# Binder mutations on a YhcH/YjgK/YiaL family protein from *Desulfovibrio*

The binder covers a patch of the target formed by part of a helix, the loop that follows it, and a neighboring strand. The patch is largely greasy, with charged side chains scattered through the loop. The binder is a 63-residue miniprotein that laid a strand alongside the target's strand and placed a helix and a loop over the rest. Every structure and every outcome below was computed, not measured, so each effect on binding is a prediction.

Each round mutated the best design so far, called the baseline, and a mutant replaced it only if it was predicted to do better.

Target sequence: MFIGTLARWKEDKKYFPDALNRAVDFLKSLDPEKALPGRYLIQENDIFANIECGTGKNENERRFELHHKYIDVQMLLTGHERQDITTASLNSLPVEDRIQKDDIAFYSVSESIHSITMHLGMFVIYFPGELHAPGLLIGDGKYKKVVVKVAAKLLQ

Starting binder sequence: MEYSDDYLRIEVELPKKYLDPDMDPEDYKEILESNFEDFELLDYEVEDDGDDEYIIRLYLKKR

In silico complex, binder last:
Amino acid sequence: MFIGTLARWKEDKKYFPDALNRAVDFLKSLDPEKALPGRYLIQENDIFANIECGTGKNENERRFELHHKYIDVQMLLTGHERQDITTASLNSLPVEDRIQKDDIAFYSVSESIHSITMHLGMFVIYFPGELHAPGLLIGDGKYKKVVVKVAAKLLQ
Amino acid sequence: MEYSDDYLRIEVELPKKYLDPDMDPEDYKEILESNFEDFELLDYEVEDDGDDEYIIRLYLKKR
């Protein structure tokens, strides 16, 4: 997991493979106010983005998820979003496993939970196997955000 | 998308349910183009994928 900013990326990018720099370049290209919800094919199925609007979930709706095939690069465009993470080790089966169909599985998490308040110009990278709970309520609870998916194979 | 230093191809799937029904697809192309200020638009394609979405392709050159 990496918490970064667009402003610092010119200095930080030297620690990352080129595929992640392509994802951040896409984030930089967006006008947050004018960005349209939809699916953006940047490099076919190897790099793509979803721009989406949503309403923040309450704590009782929180779902911790992970991915196997894709890295997430997530950035808030407008509004307010909180994301929770855990540093706890996985020793349980998923409560819902859609890895083969949708590259997503959901887990019950009860310990070592930390909160990230998303700010404009900030992004978060989640690598395969890293549990995160996106789309959580903070402030007025409405958001528009971008999720860039980068095929993990591009880093190897 | 073509990964050359100068060129970018992007394909965008826009769900019609999020769009103003009174606007033309070319208006959405102009909005999408405005997101890529560092690029000059060389060409574009607009496809109406039935009832659910527009598909817009942008062919861009870095300024």

## 1. Round 1: p.Glu11Tyr and p.Phe36Ala

Binder Glu11, on the first strand, paired backbone to backbone with target Leu41 and lay against it. Binder Phe36, in the loop after the helix, covered target Phe26 and Ser29. The double mutant underperformed the baseline in silico, and the starting design stayed. Neither new residue was placed with confidence. Alanine is too small to replace the phenyl ring's greasy surface, which may have contributed, but the two effects cannot be separated.

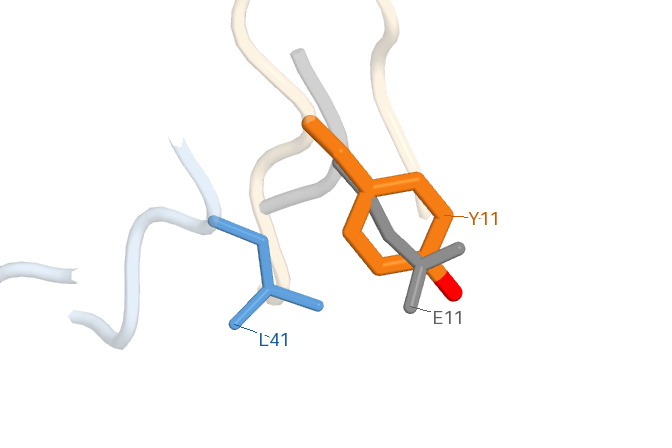
Close-up of p.Glu11Tyr, with the old side chain in gray, the new one in orange and target Leu41 in blue. In every panel, a dashed line is a polar contact in that particular model; the text counts only contacts that most of the models share.

## 2. Round 2: p.Met1Trp

Binder Met1, at the start of the chain, only grazed target Gln43. The mutation was superior by the score, so Trp1 entered the baseline. Yet the tryptophan made no steady contact with the target, and the contacts do not explain the gain.

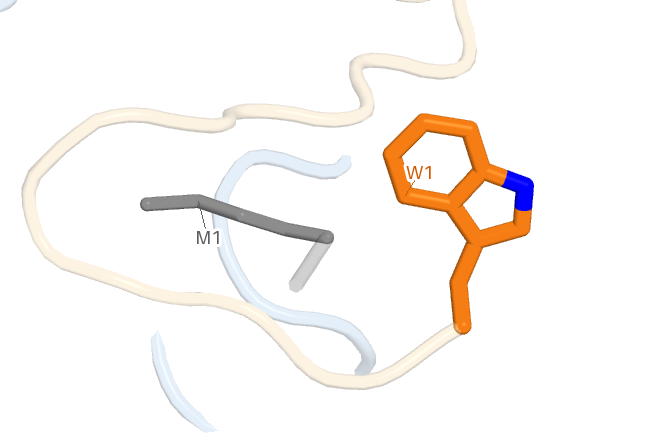
Close-up of p.Met1Trp, with the old binder laid onto the new pose; no target residue is close enough to be drawn.

## 3. Round 3: p.Ile31Phe and p.Phe36Tyr

Binder Ile31, on the helix, sat against target Lys34 and Leu36, while binder Phe36 still covered target Phe26 and Ser29. Together the mutations were computed to be strongly unfavorable, and the baseline was kept. The model gave no dependable position for either new side chain. Tyrosine adds a polar hydroxyl to a ring that had greasy company, a possible cost, though the larger Phe31 could equally be to blame.

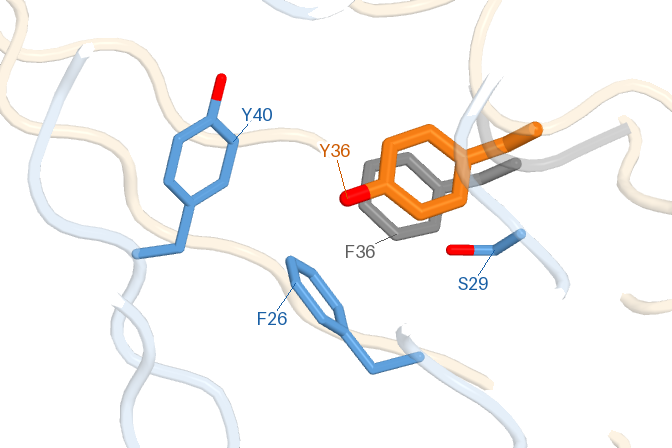
Close-up of p.Phe36Tyr, with target Phe26, Ser29 and Tyr40.

## 4. Round 4: p.Glu11Phe and p.Ile31Val

Glu11 was again the strand residue paired with target Leu41, and Ile31 the helix residue resting on target Lys34 and Leu36. By the score this pair was inferior, and the baseline did not change. Phe11 kept both the backbone pairing and the contact with Leu41. Val31 still met target Leu36 but lost Lys34, perhaps because valine is smaller than isoleucine. Whether that loss drove the result is unresolved.

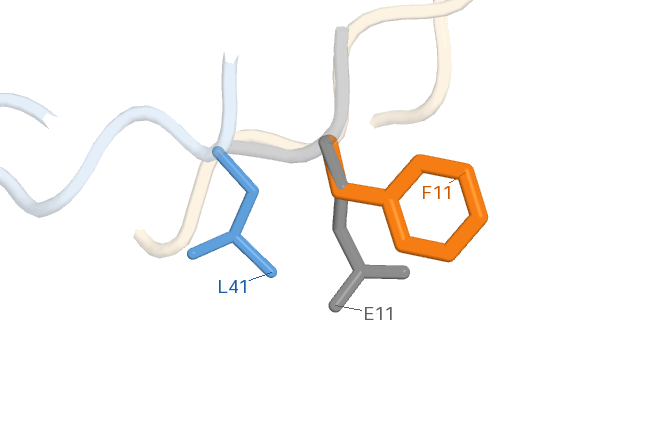
Close-up of p.Glu11Phe, with target Leu41.

## 5. Round 5: p.Glu11Tyr and p.Asn35Leu

Here the strand mutation at Glu11, the partner of target Leu41, was joined by one at the end of the helix, where the side chain of binder Asn35 hydrogen-bonded to the backbone of target Asp31. The combination underperformed by a wide margin in silico and was dropped. Neither replacement had a reliable pose. Leucine cannot make the asparagine's side-chain hydrogen bond, a likely part of the cost.

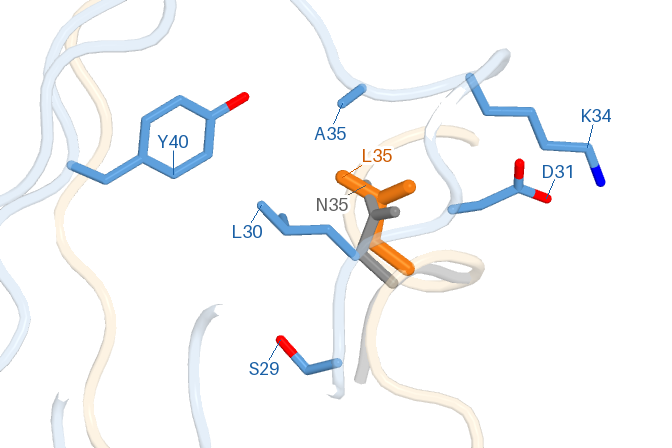
Close-up of p.Asn35Leu, with target Ser29, Leu30, Asp31, Lys34, Ala35 and Tyr40.

## 6. Round 6: p.Asn35Ile

This round tested position 35 alone, again replacing the side chain that hydrogen-bonded to the backbone of target Asp31. The mutation was computed to be unfavorable, so Asn35 remained. Ile35 found greasy contacts with target Leu30, Lys34 and Ala35. Elsewhere, binder Tyr3 met target Arg22 and binder Ile10 met target Tyr40, but binder Tyr28 came away from target Leu36. The lost hydrogen bond probably outweighed the added contacts in this baseline.

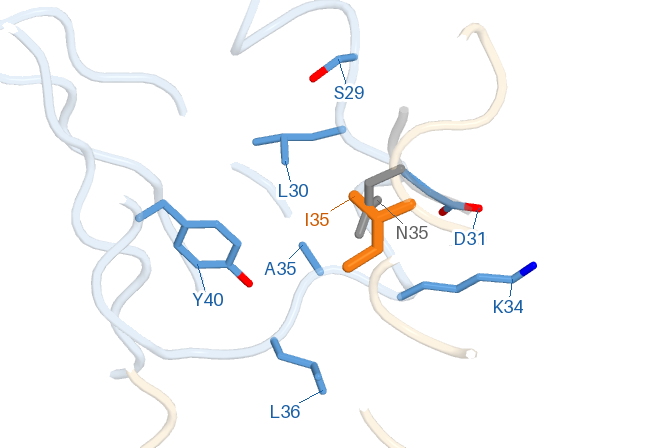
Close-up of p.Asn35Ile, with target Ser29, Leu30, Asp31, Lys34, Ala35, Leu36 and Tyr40.

## 7. Round 7: p.Val12Leu, p.Pro15Tyr and p.Phe36Trp

Binder Val12 lay on target Tyr40, binder Pro15 skimmed target Pro37 and Gly38, and binder Phe36 covered target Phe26 and Ser29. The triple mutant was far inferior by the score, leaving the baseline as it was. None of the three new side chains was placed with confidence. All three are bulkier than what they replaced, so crowding is plausible, but no single change can be blamed.

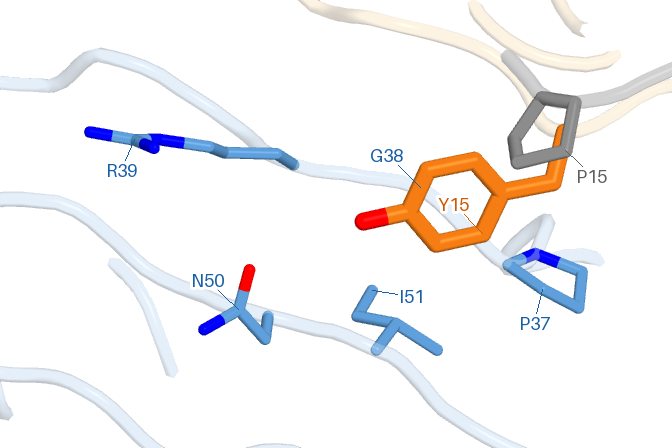
Close-up of p.Pro15Tyr, with target Pro37, Gly38, Arg39, Asn50 and Ile51.

## 8. Round 8: p.Phe36Leu

Position 36 was now changed on its own, replacing the ring that covered target Phe26 and Ser29. In silico the leucine mutant underperformed, and Phe36 was retained. Leu36 made only slight contact with target Ser29 and none with Phe26, although binder Asn35 gained contact with target Asp31. Leucine is greasy but smaller and not aromatic, which probably left target Phe26 poorly covered.

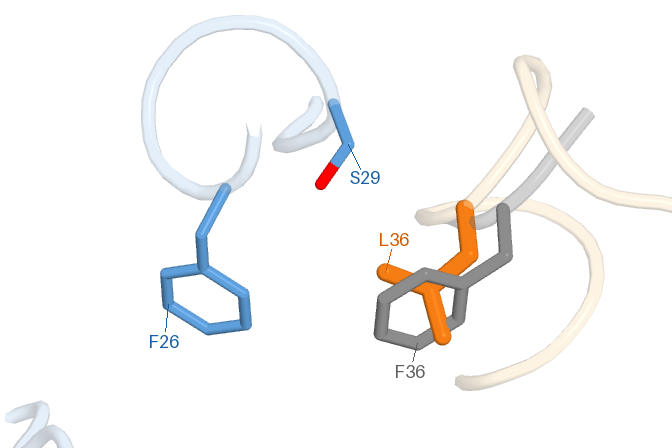
Close-up of p.Phe36Leu, with target Phe26 and Ser29.

## 9. Round 9: p.Glu11Arg and p.Leu14Ile

Alongside Glu11, with its pairing to target Leu41, this round altered binder Leu14, which sat against target Leu36. The double mutant was inferior by the score and was not carried forward. Both new residues lacked a trustworthy pose. Arginine reverses the charge at position 11, whereas isoleucine stays greasy; the contacts do not show which change mattered.

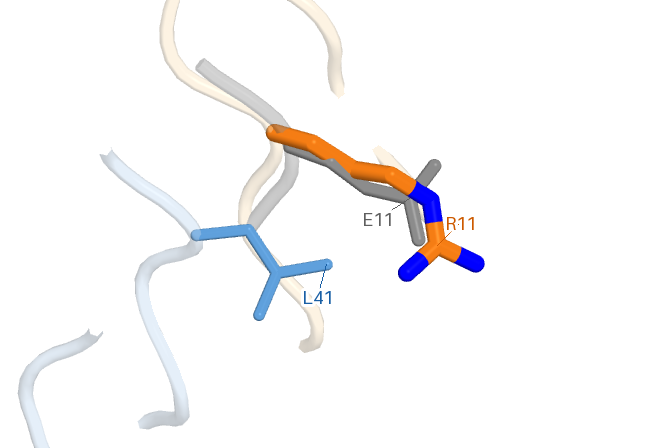
Close-up of p.Glu11Arg, with target Leu41.

## 10. Round 10: p.Glu11Val and p.Val12Lys

Two neighbors on the strand changed together: Glu11, paired with target Leu41, and Val12, resting on target Tyr40. The pair was computed to be highly unfavorable, and the baseline stood. Neither side chain was modelled with confidence. A charged lysine is a poor substitute for a greasy valine against an aromatic ring, a likely contributor.

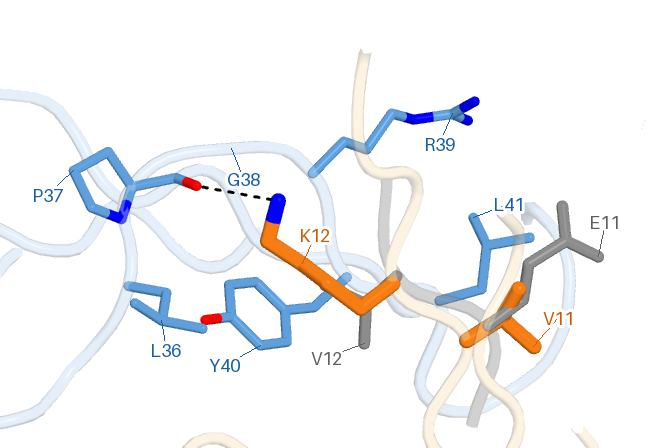
Close-up of p.Glu11Val and p.Val12Lys, with target Leu36, Pro37, Gly38, Arg39, Tyr40 and Leu41.

## 11. Round 11: p.Tyr28Leu and p.Glu37Lys

Binder Tyr28, on the helix, leaned on target Leu36. Binder Glu37, in the following loop, had no steady contact in the baseline, though in the starting design its negative charge sat near that of target Asp31. The double mutant outperformed the baseline in silico by a large margin and replaced it.

Lys37 formed a backbone-to-backbone hydrogen bond with target Ser29 and lay against target Leu30 and Asp31. Leu28 touched nothing steadily, and binder Ile31 and Leu32 lost contacts with the target, while Ile10, Tyr18 and Ser34 gained some. Swapping a negative charge for a positive one beside Asp31 probably helped, but the share owed to Leu28 is unknown.

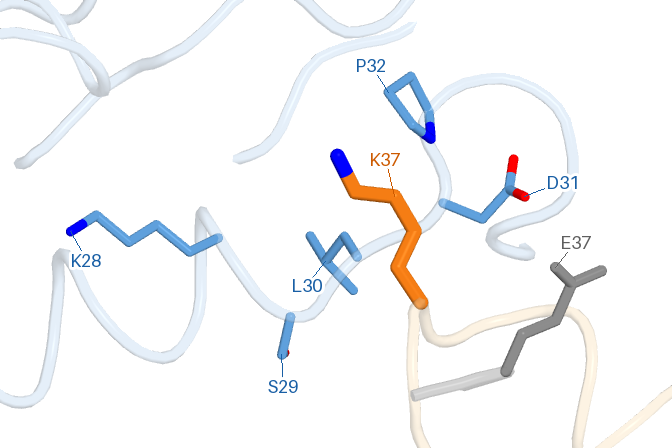
Close-up of p.Glu37Lys, with the old binder laid onto the new pose and target Lys28, Ser29, Leu30, Asp31 and Pro32.

## 12. Round 12: p.Val12Ile

Binder Val12 still rested on target Tyr40. Changing it alone proved neutral by the score, and valine stayed in the baseline. Ile12 kept the Tyr40 contact, and binder Trp1 now reached target Phe26. The two side chains are similarly greasy, which fits the small effect.

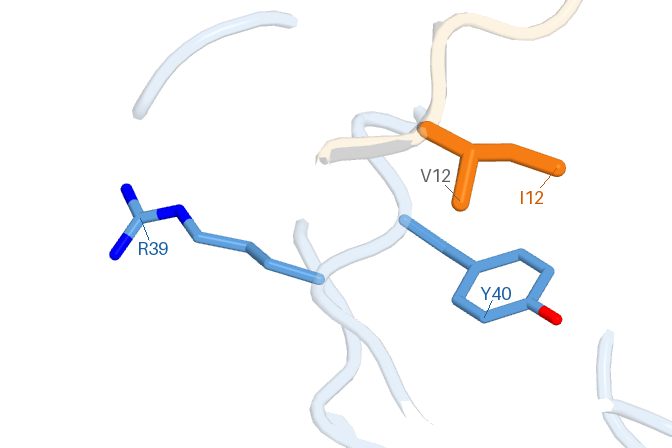
Close-up of p.Val12Ile, with target Arg39 and Tyr40.

## 13. Round 13: p.Ile10Tyr, p.Glu13Arg and p.Ile31Met

Binder Ile10 lay against target Phe26 and Tyr40. Binder Glu13 paired through its backbone with target Arg39 and also rested on it, and Ile31 now only brushed target Leu36. The triple mutant was computed to be unfavorable and was set aside. Tyr10 touched target Phe26 and Ile42 and hydrogen-bonded to Ser29. Arg13 kept the backbone pairing but not the side-chain contact, and Met31 did no more than Ile31 had. Placing arginine near target Arg39 brings like charges together, a plausible but unisolated cost.

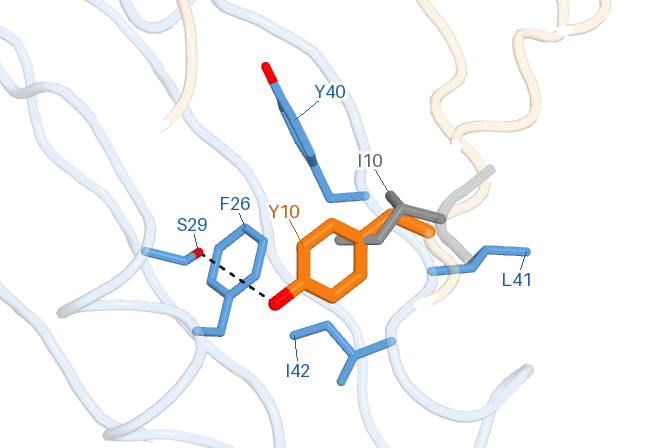
Close-up of p.Ile10Tyr, with target Phe26, Ser29, Tyr40, Leu41 and Ile42.

## 14. Round 14: p.Ile10Leu

With position 10 changed alone, the side chain at stake was again the one on target Phe26 and Tyr40. The mutant was on a par with the baseline in silico, and Ile10 was kept. Leu10 held Phe26 and exchanged Tyr40 for Ile42, while binder Asn35 lost a hydrogen bond to Tyr40. Leucine and isoleucine match in size and greasiness, consistent with the tie.

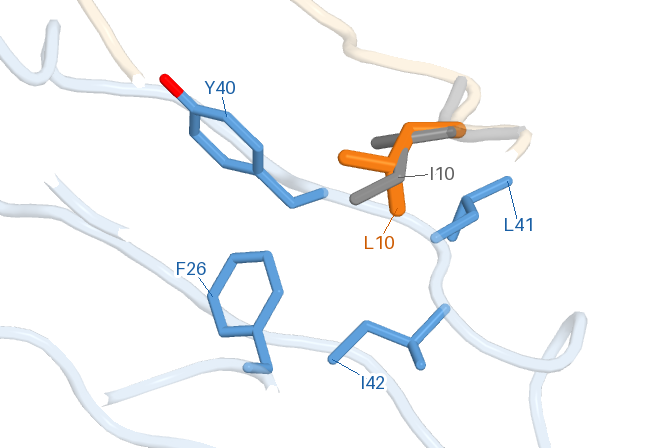
Close-up of p.Ile10Leu, with target Phe26, Tyr40, Leu41 and Ile42.

## 15. Round 15: p.Leu14Glu and p.Pro15Tyr

Binder Leu14 sat on target Leu36, and its neighbor Pro15 lightly met target Pro37 and Gly38. This pair was vastly inferior by the score, so the baseline held. Glu14 had only slight contact with target Pro37 and Gly38. Tyr15 reached target Leu36 and Tyr40, with a hydrogen bond to the latter, yet those contacts did not rescue the design. Putting a charge where leucine had met leucine is the likelier fault, though not a proven one.

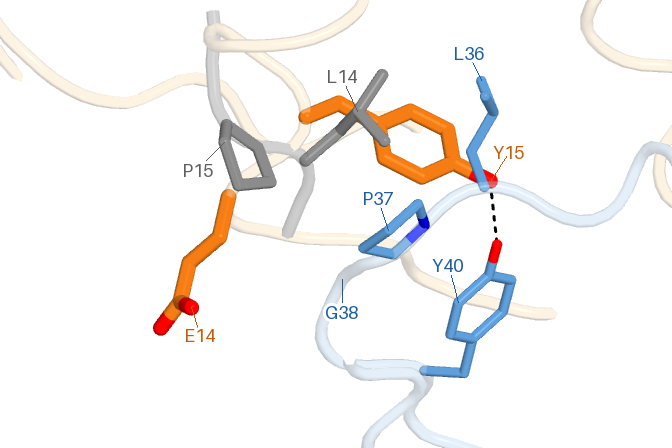
Close-up of p.Leu14Glu and p.Pro15Tyr, with target Leu36, Pro37, Gly38 and Tyr40.

## 16. Round 16: p.Trp1Gly, p.Val12Ile and p.Asn35Ile

Trp1 barely met target Arg22, and Val12 rested on target Tyr40. Asn35 paired through its backbone with target Asp31, lay against target Ala35 and Leu36, and hydrogen-bonded through its side chain to Tyr40 and to the backbone of Leu36. The triple mutant was computed to be favorable and became the baseline.

Gly1 made no steady contact, and Ile12 stayed on Tyr40. Ile35 kept the backbone pairing and lay on target Ala35, Leu36 and Tyr40, giving up the side-chain hydrogen bonds. Its greasy surface may suit these neighbors, but the gain belongs to the set of three.

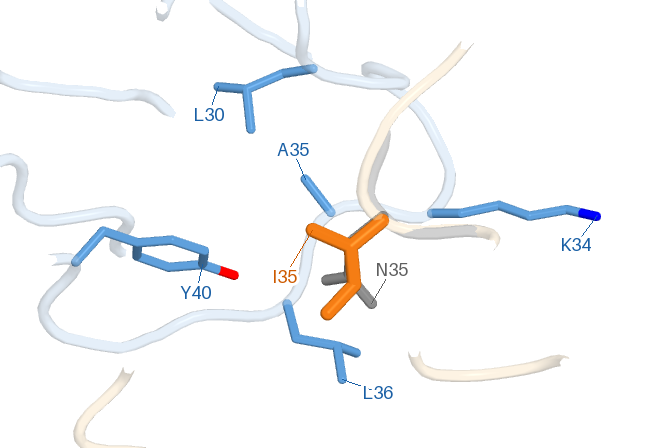
Close-up of p.Asn35Ile, with target Leu30, Lys34, Ala35, Leu36 and Tyr40.

## 17. Round 17: p.Ile10Phe and p.Ile12Leu

Ile10 now lay on target Phe26 and Ile42, and Ile12 on target Tyr40. The double mutant underperformed in silico, and the baseline was unchanged. Phe10 kept Phe26 but lost Ile42; Leu12 held Tyr40 and added Gly38; binder Phe36 lost its contact with Phe26. The bulkier ring at position 10 may have disturbed Phe36, though the two mutations were not separated.

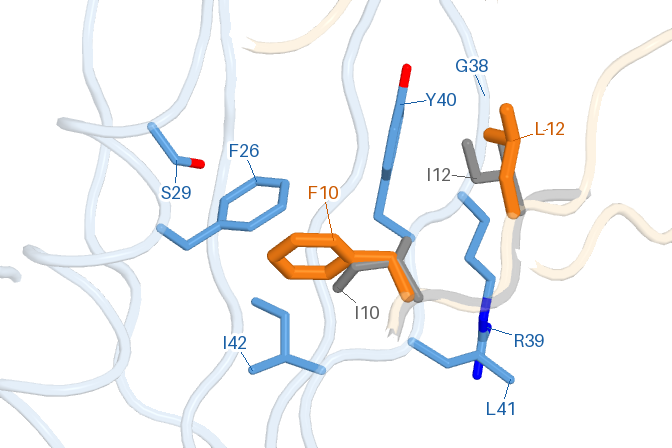
Close-up of p.Ile10Phe and p.Ile12Leu, with target Phe26, Ser29, Gly38, Arg39, Tyr40, Leu41 and Ile42.

## The final design

The best design overall was the one from round 16, computed to be far superior to the start. It carries Gly1, Ile12, Leu28, Ile35 and Lys37.

Final binder sequence: GEYSDDYLRIEIELPKKYLDPDMDPEDLKEILESIFKDFELLDYEVEDDGDDEYIIRLYLKKR

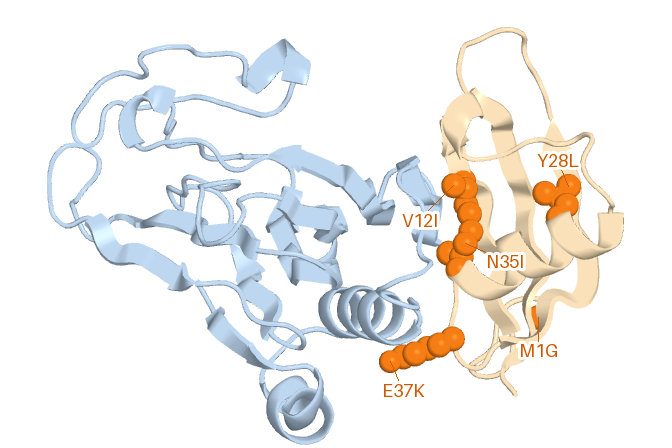
The whole final complex, with the target in pale blue, the binder in pale orange and the side chains that differ from the start as orange spheres.

## What this target wants from a binder

The predictions favor a binder strand that pairs with the target's strand through Glu11 and Glu13, opposite Leu41 and Arg39. Every replacement of Glu11 sat in a losing combination, so keeping it is prudent, but its own worth was never isolated. The same caution applies to Glu13, tested once.

Between them, positions 10, 12 and 14 call for medium-sized greasy side chains. Isoleucine and leucine tied at 10, and valine and isoleucine tied at 12. Larger rings at 10, lysine at 12 and glutamate at 14 appeared only in losing sets.

Position 36 wants phenylalanine: leucine alone was worse, and alanine, tyrosine and tryptophan all came in losing company. Position 37 appears to favor lysine near target Asp31, although it arrived together with Leu28. Position 35 depends on its surroundings, since isoleucine lost alone in an early baseline and later belonged to a winning set.

The patterns to avoid are charge facing the greasy patch, like charges facing each other, and a shrunken side chain at position 36. Tyrosine at 15 is also suspect, having appeared only in two heavily losing combinations.